# Reading a nanobody's interface with a zinc ribbon protein

A threonine lies on a loop of our target, a C4-type zinc ribbon domain-containing protein from the FCB group, just ahead of two closely spaced cysteines. This loop and a neighboring helix form much of the surface that our nanobody faces. Every structure and every effect on binding described here is computed, not measured.

Target sequence: MNKVMEKLISLHDLDVMISDLANKDISRQEKKLGLYPEAAVAELRKMRDQLASTIDRKHRDMYDRLAGHYGNAVVPVVNQRCSGCLTQLPTAFFASPDRNDQVVTCPSCGRFIYWCD

Starting nanobody: ELQLVESGGGLVQAGGSLTVSCAASGFTIKNYNMGWSRQAPGKERELVAYIDGFGEILYEDTVKGRFTISRDNAKNTLYLQMNSLKPEDTAMYYCARFDFDSDFEWYWGQGTQVTVSG

In silico complex, binder last:
């Protein structure tokens, strides 16, 4: 898989983890044990910022615009469809054995797309 | 304000070559996902060639090795060089830009007709 694409996927995973922890209601038992999510969120944000700094500005800016507009910027292709917008992708996008060797965007919605094997 | 003006279409014999152009105004093509689509009579519009804002290029499978997408940033112009043309390449060819700054939708020009006789 393309190195930039790997970083974009990892950035997406970190952003999902941050969102999930930042919005999590904590139990009374967790509070009594001092298990507040703020420290974990802060560590994840630090990791996220370090990873983002390794991505060139043009890809990072595109990611941020897509995430700001859609709520996600990077999605897998599932059943020949962009899983972000559900539009069926052109057949040529599936025939290439090198499809994950490039940073590819959905021609319908503009999200970064990748193929799981 | 935003305009895509295609030109260079025409009649060409099978096996011939043709270059279509798309003059863009109101934005800088260098930073945008750009492409060429085509629509033959009675068929759906299909993506032919695509170049993203990072310079990565994809072709529809039936045009690989025959068509070349390129851009001239100084002229703010997108090109499609079409070689070894076949009658099935006959279509209206549209220049397209993806707008990720506002509405996250494709914007198309009015198209240029390419007719391959053969």
């Amino acid at each position: 898989m393309n190195k930039v694409m790997e970083k974009l996927i990892s950035l997406h995973d970190l952003d999902v983890m941050i969102s999930d922890l930042a919005n999590k209601d904590i139990s009374r038992q967790e509070k009594k044990l001092g298990l507040y999510p703020e420290a974990a969120v802060a560590e994840l944000r630090k990791m996220r910022d370090q990873l983002a700094s390794t991505i060139d500005r043009k890809h990072r800016d595109m990611y941020d615009r897509l995430a700001g507009h859609y709520g996600n910027a990077v999605v897998p292709v599932v059943n020949q469809r962009c899983s972000g917008c559900l539009t069926q992708l052109p057949t040529a996008f599936f025939a290439s054995p090198d499809r994950n060797d490039q940073v590819v965007t959905c021609p319908s919605c503009g999200r970064f797309i990748y193929w799981c094997d | 304000e935003l305009q895509l003006v295609e030109s260079g279409g025409g009649l060409v014999q099978a096996g011939g070559s043709l270059t279509v152009s798309c003059a863009a105004s109101g934005f800088t093509i260098k930073n945008y996902n750009m492409g060429w689509s085509r629509q033959a009579p009675g068929k759906e519009r299909e993506l032919v060639a695509y170049i993203d804002g990072f310079g990565e290029i994809l072709y529809e499978d039936t045009v690989k090795g025959r068509f070349t997408i390129s851009r001239d940033n100084a002229k703010n112009t997108l090109y499609l060089q079409m070689n070894s043309l076949k009658p099935e390449d006959t279509a209206m060819y549209y220049c397209a830009r993806f707008d990720f700054d506002s509405d996250f939708e494709w914007y198309w020009g009015q198209g240029t007709q390419v007719t391959v006789s053969g």

Numbering runs sequentially along each chain, following no antibody scheme, which makes the target's threonine T105. Each step makes a mutation in the reference, the best nanobody so far, beginning with the starting design.

## Step 1: N33Y

Q: What does N33Y do in CDR1?

A: It is expected to hurt binding. The binder's N33 hydrogen-bonds to target T105, whereas the tyrosine variant cannot be placed reliably. A large ring may not fit where a small amide does.

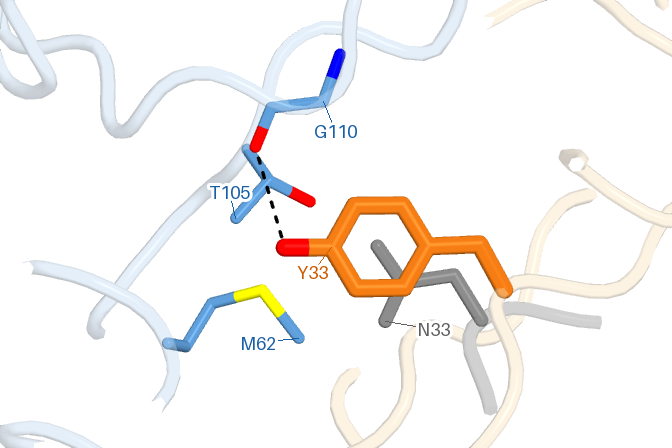
N33Y with target M62, T105 and G110, showing the old side chain in gray, the new one in orange and target residues in blue. The close-ups each come from a single predicted structure, whose polar contacts are dashed; some don't hold up in repeat predictions, and the text doesn't count them.

## Step 2: F104Y

Q: What about adding a hydroxyl in CDR3, with F104Y?

A: The variant is a poorer predicted binder. The phenylalanine rests against L66, H69 and Y70 on the target helix. The tyrosine's position is uncertain, but burying a hydroxyl without a partner could be costly.

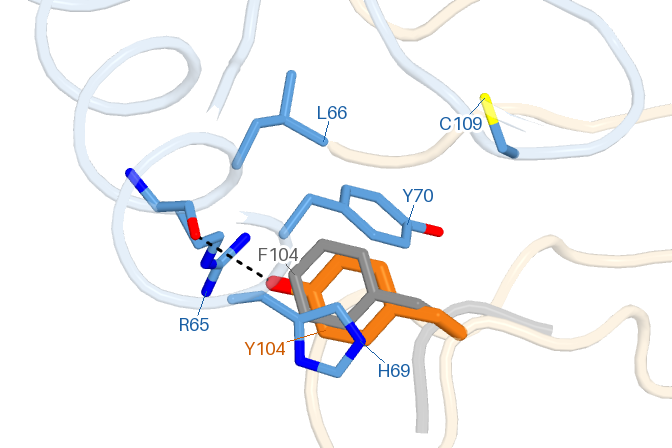
F104Y with target R65, L66, H69, Y70 and C109.

## Step 3: F98R

Q: How does F98R, also in CDR3, fare?

A: It is predicted to diminish binding. The original ring covers C109 and G110 of the target loop, and no dependable arrangement emerges for arginine. Glycine leaves its backbone exposed, which probably suits a flat ring better than a flexible, charged chain.

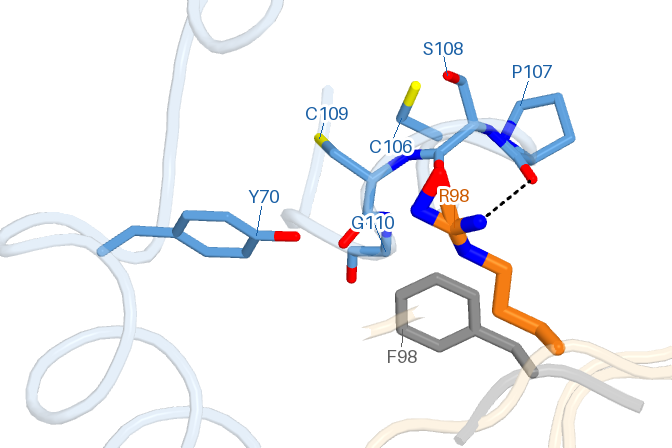
F98R with target Y70 and the loop from C106 to G110.

## Step 4: F104K

Q: What happens when F104K replaces a ring with a charge?

A: Predicted binding weakens, and the variant's placement is unclear. Lysine lacks the broad face that phenylalanine presents to target L66, H69 and Y70, and nearby target R65 may repel it. Both mutations here suggest a preference for a nonpolar ring.

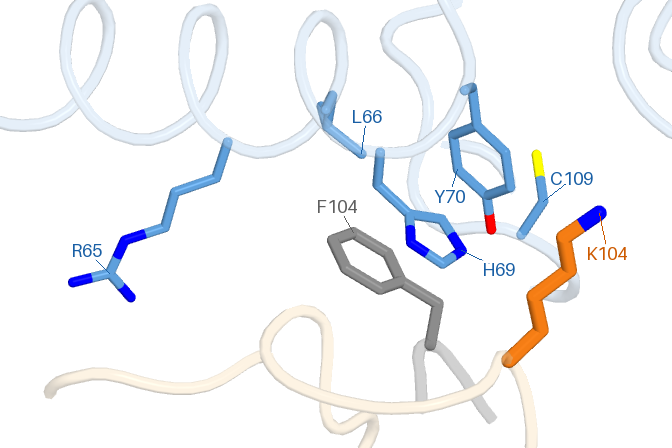
F104K overlaid on the reference pose, with target R65, L66, H69 and Y70.

## Step 5: W106Y

Q: What comes of exchanging CDR3 aromatics through W106Y?

A: The exchange is expected to hurt. Tryptophan lies against target P107 and S108 and hydrogen-bonds to the P107 backbone. Tyrosine may be unable to do both jobs, though its model is too uncertain to tell.

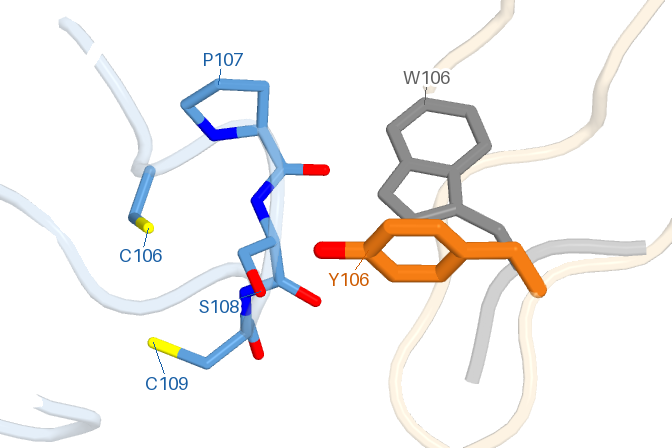
W106Y overlaid on the reference pose, with target C106, P107, S108 and C109.

## Step 6: F98L

Q: And F98L, which keeps the position hydrophobic?

A: This gives a poorer predicted binder, with no trustworthy placement. Since leucine and arginine both fall short, the target's C109 and G110 patch seems to favor phenylalanine's shape as well as its hydrophobicity. The starting design remains the reference.

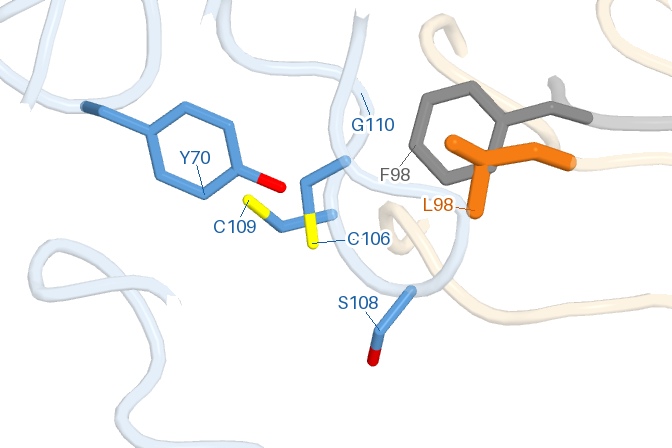
F98L with target Y70, C106, S108, C109 and G110.

## Step 7: G53M

Q: What follows when G53M adds a side chain in CDR2?

A: It is predicted to boost binding, and the variant becomes the reference. The backbone hydrogen bond to target K58 persists, while methionine settles against target K58 and M62. This nonpolar contact apparently outweighs two losses: binder N33's bond to target T105 and binder W106's contact with target S108.

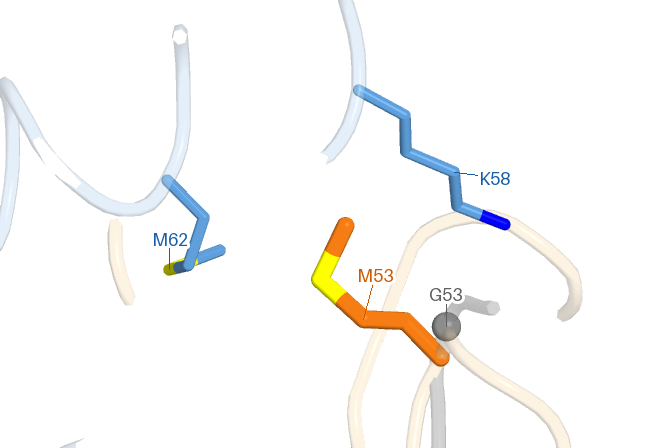
G53M with target K58 and M62.

## Step 8: D52N

Q: What is the effect of turning a CDR2 acid into an amide, D52N?

A: It is expected to help, and we carry it forward. Asparagine keeps the hydrogen bond to target T105 and adds one to the backbone of target V103, a residue that binder F54 now contacts too. The likely reason is that an amide can donate a hydrogen bond to a backbone carbonyl, which a carboxylate cannot.

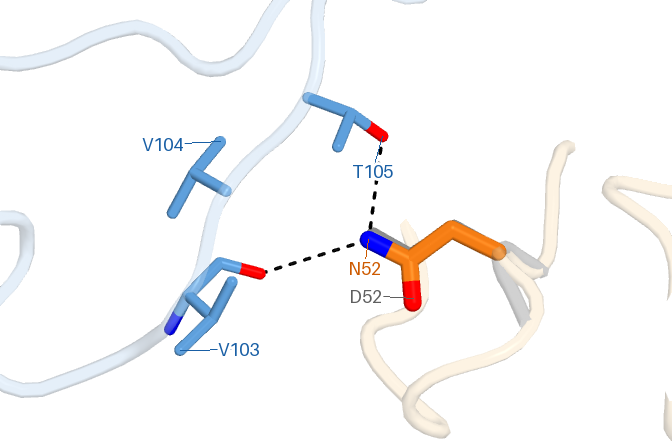
D52N with target V103, V104 and T105.

## Step 9: N52L

Q: How does the same position respond to N52L?

A: Binding is predicted to diminish, so N52 stays. Leucine only grazes target V104 and T105, giving up the bonds to V103 and T105. Elsewhere, binder N33 regains its bond to T105, while binder Y50 loses its own and meets target F93. Similar size seems no substitute for the amide.

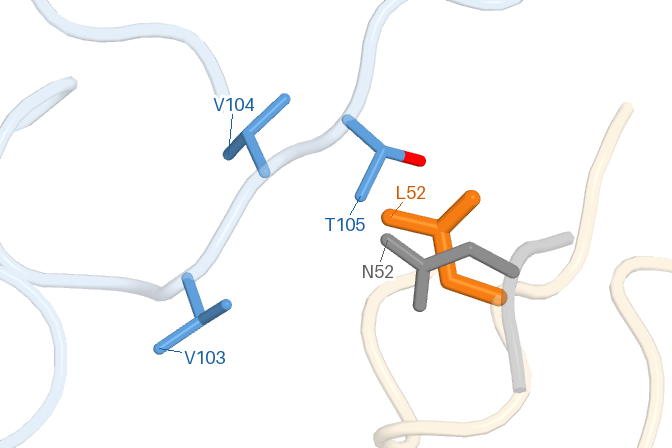
N52L with target V103, V104 and T105.

## Step 10: F54L

Q: Where does F54L, in CDR2, leave us?

A: With a far poorer predicted binder. The ring nests among target K58, H59, M62, V103, T105 and F112, bridging helix, loop and strand. The variant has no reliable modelled position, and leucine is plausibly too small to span that pocket.

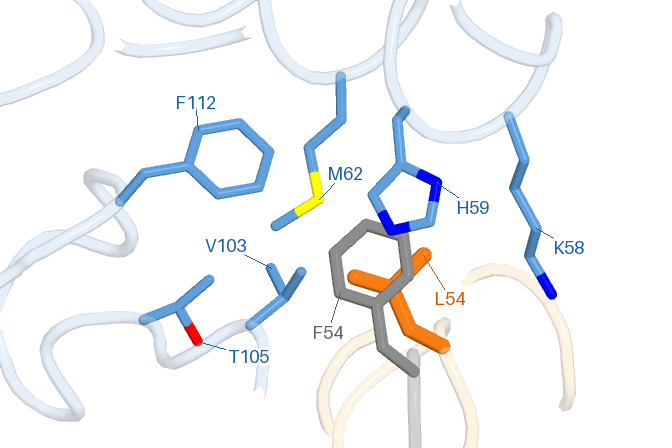
F54L with target K58, H59, M62, V103, T105 and F112.

## Step 11: E56A

Q: What does trimming a CDR2 side chain with E56A do?

A: It is expected to help greatly, and it joins the reference. Glutamate lies against target Q102 and V103, whereas alanine meets Q102 and V104, and binder L58 gains contact with target P107. A methyl group may fit this loop without the cost of partly burying a charge, although these modest shifts do not fully explain so large an effect.

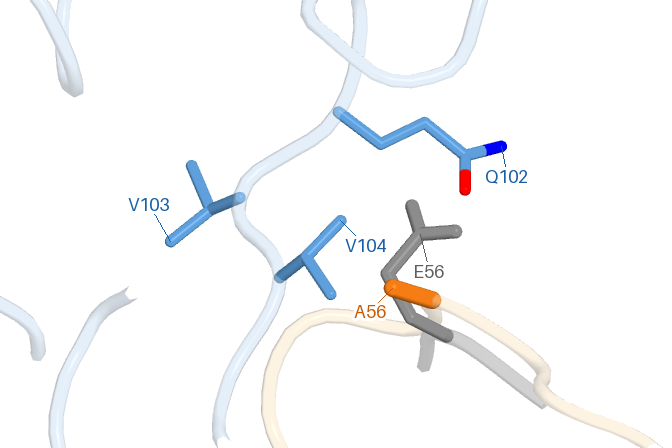
E56A with target Q102, V103 and V104.

## Step 12: M53W

Q: What if position 53 grows, through M53W?

A: The mutation is predicted to diminish binding. Tryptophan keeps methionine's contacts with target K58 and M62, including the backbone bond, but binder K30 loses its backbone bond to K58. The rigid ring may displace its neighbors.

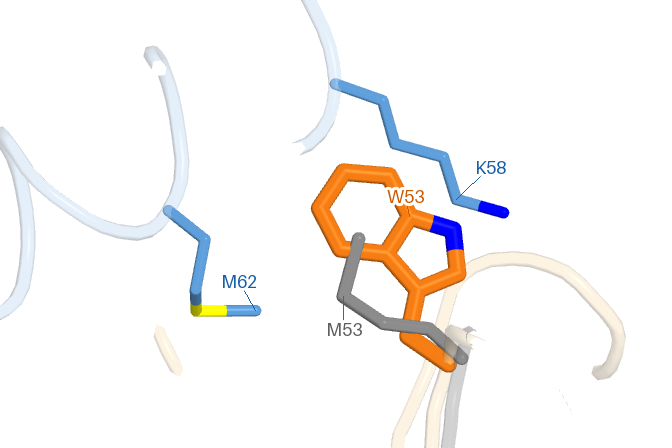
M53W with target K58 and M62.

## Step 13: K30V

Q: How does K30V in CDR1 compare?

A: Predicted binding is about the same, and the reference keeps lysine. Either residue hydrogen-bonds to target K58 through its own backbone, which probably explains why the side chain matters little.

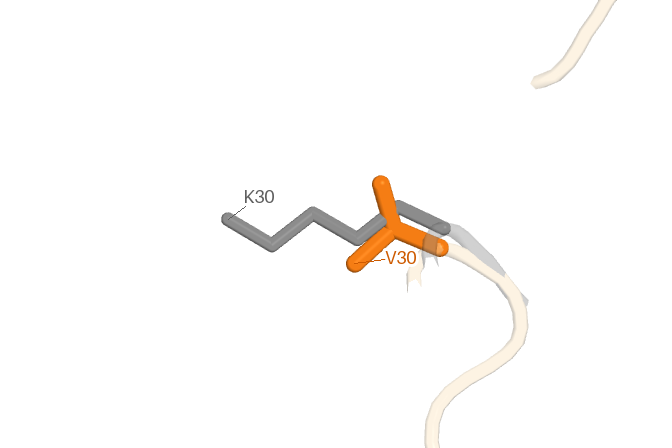
K30V, with no target residue close enough to draw.

## Step 14: N52L

Q: What does N52L do now that the binder carries A56?

A: It is expected to hurt badly. Leucine leans on target V104 but forfeits the bonds to V103 and T105. Around it, binder Y50 and F54 lose interactions with target T105, and binder A56 parts from V104. Gains elsewhere, including binder N33's bond to T105 and binder F100's contact with target L66, apparently cannot compensate.

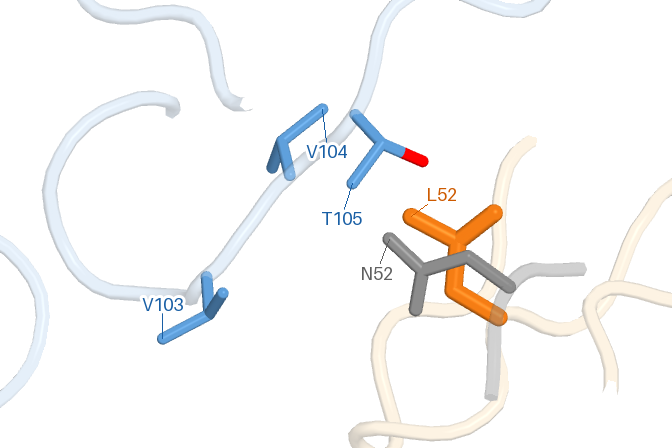
N52L with target V103, V104 and T105.

## Step 15: Y50F

Q: What happens when Y50F removes a CDR2 hydroxyl?

A: Expected binding hardly changes, so the reference stands. The ring still rests on target P107, while the hydrogen bond to target T105 disappears. That bond seems dispensable, which suggests that the N52L penalties stem mainly from losing the amide.

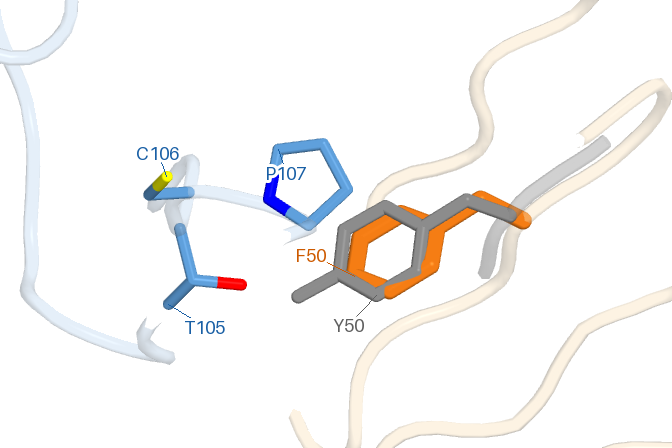
Y50F with target T105, C106 and P107.

## Step 16: A56G

Q: What about going from alanine to glycine, A56G?

A: The result is a poorer predicted binder. Alanine's contact with target Q102 and V104 gives way to a faint brush with Q102 and V103. Binder F54 loses touch with target T105, though binder Y50 gains a bond to its backbone. The methyl may both fill space and steady the loop.

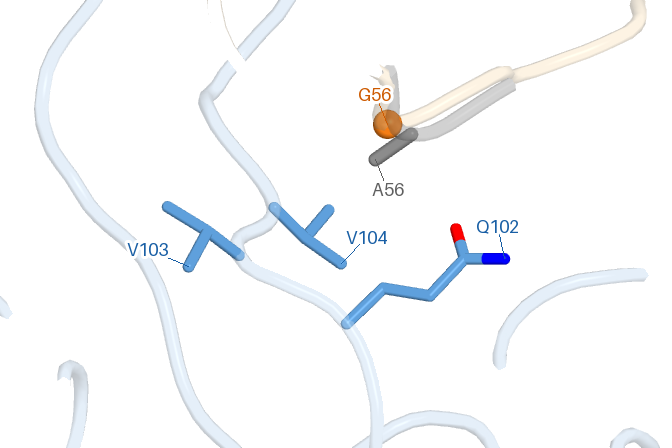
A56G with target Q102, V103 and V104.

## Step 17: N52S

Q: How does a small polar residue fare in N52S?

A: It is predicted to diminish binding sharply. Serine scarcely reaches target T105 and makes neither of asparagine's hydrogen bonds. Binder D61 also loses its bond to the backbone of target A92. Polarity appears insufficient without the amide's reach.

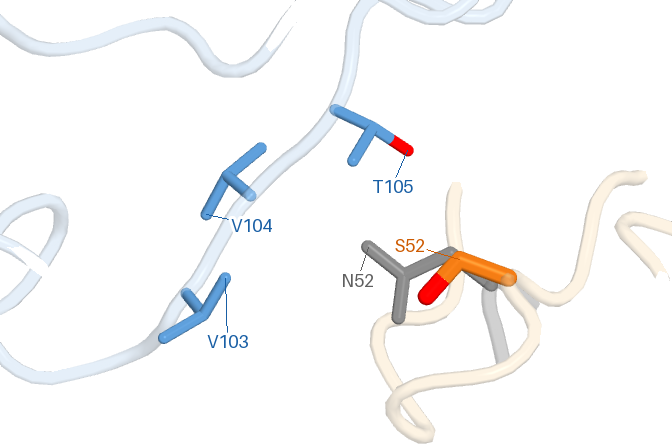
N52S with target V103, V104 and T105.

## Step 18: I57D

Q: What does a new charge in CDR2, I57D, bring?

A: Essentially no change in predicted binding, so isoleucine stays. Both residues only skim target F93 and Q102, probably leaving the charge in water. Binder Y50 gains a bond to the target's T105 backbone, without evident benefit.

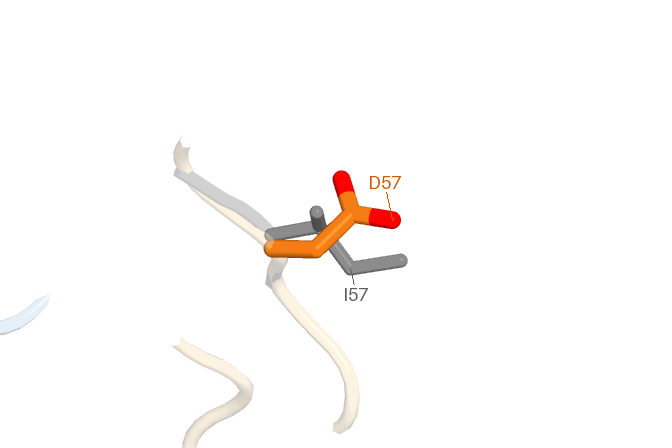
I57D, with no target residue near enough to show.

## What the target asks of a binder

The best design carries G53M+D52N+E56A and is a far better predicted binder than the start, with a confidently modelled interface.

Final nanobody: ELQLVESGGGLVQAGGSLTVSCAASGFTIKNYNMGWSRQAPGKERELVAYINMFGAILYEDTVKGRFTISRDNAKNTLYLQMNSLKPEDTAMYYCARFDFDSDFEWYWGQGTQVTVSG

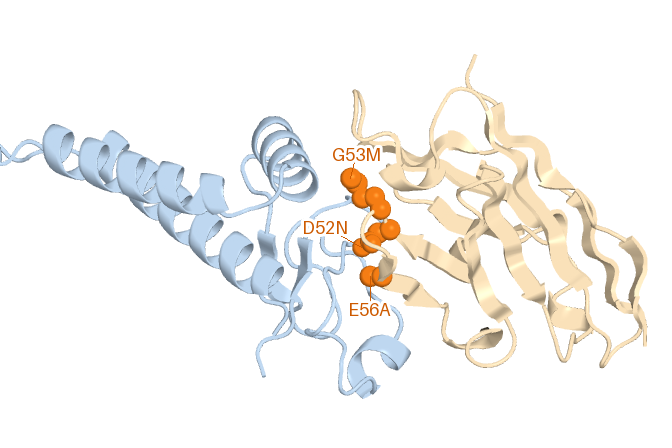
The final complex, with the target pale blue, the binder pale orange and the side chains changed by G53M+D52N+E56A as orange spheres.

The predictions favor a CDR2 that engages the target's helix and loop together. That means an amide at 52 for target T105 and the V103 backbone, a flexible nonpolar chain at 53 against target K58 and M62, phenylalanine at 54 in the pocket between them, and a small alanine at 56 beside target Q102 and V104.

In CDR3, they favor keeping F98 over target C109 and G110, F104 against the helix, and W106 bonded to the target's P107 backbone. Binder D101 forms a salt bridge with target R65, and framework D61 bonds to target T91 and A92, but neither is tested by mutation.

Binder positions 30, 50 and 57 tolerate the mutations tried. The predictions disfavor extra bulk at 33, tryptophan at 53, leucine or serine at 52, glutamate or glycine at 56, and every tested replacement of the rings at 54, 98, 104 and 106.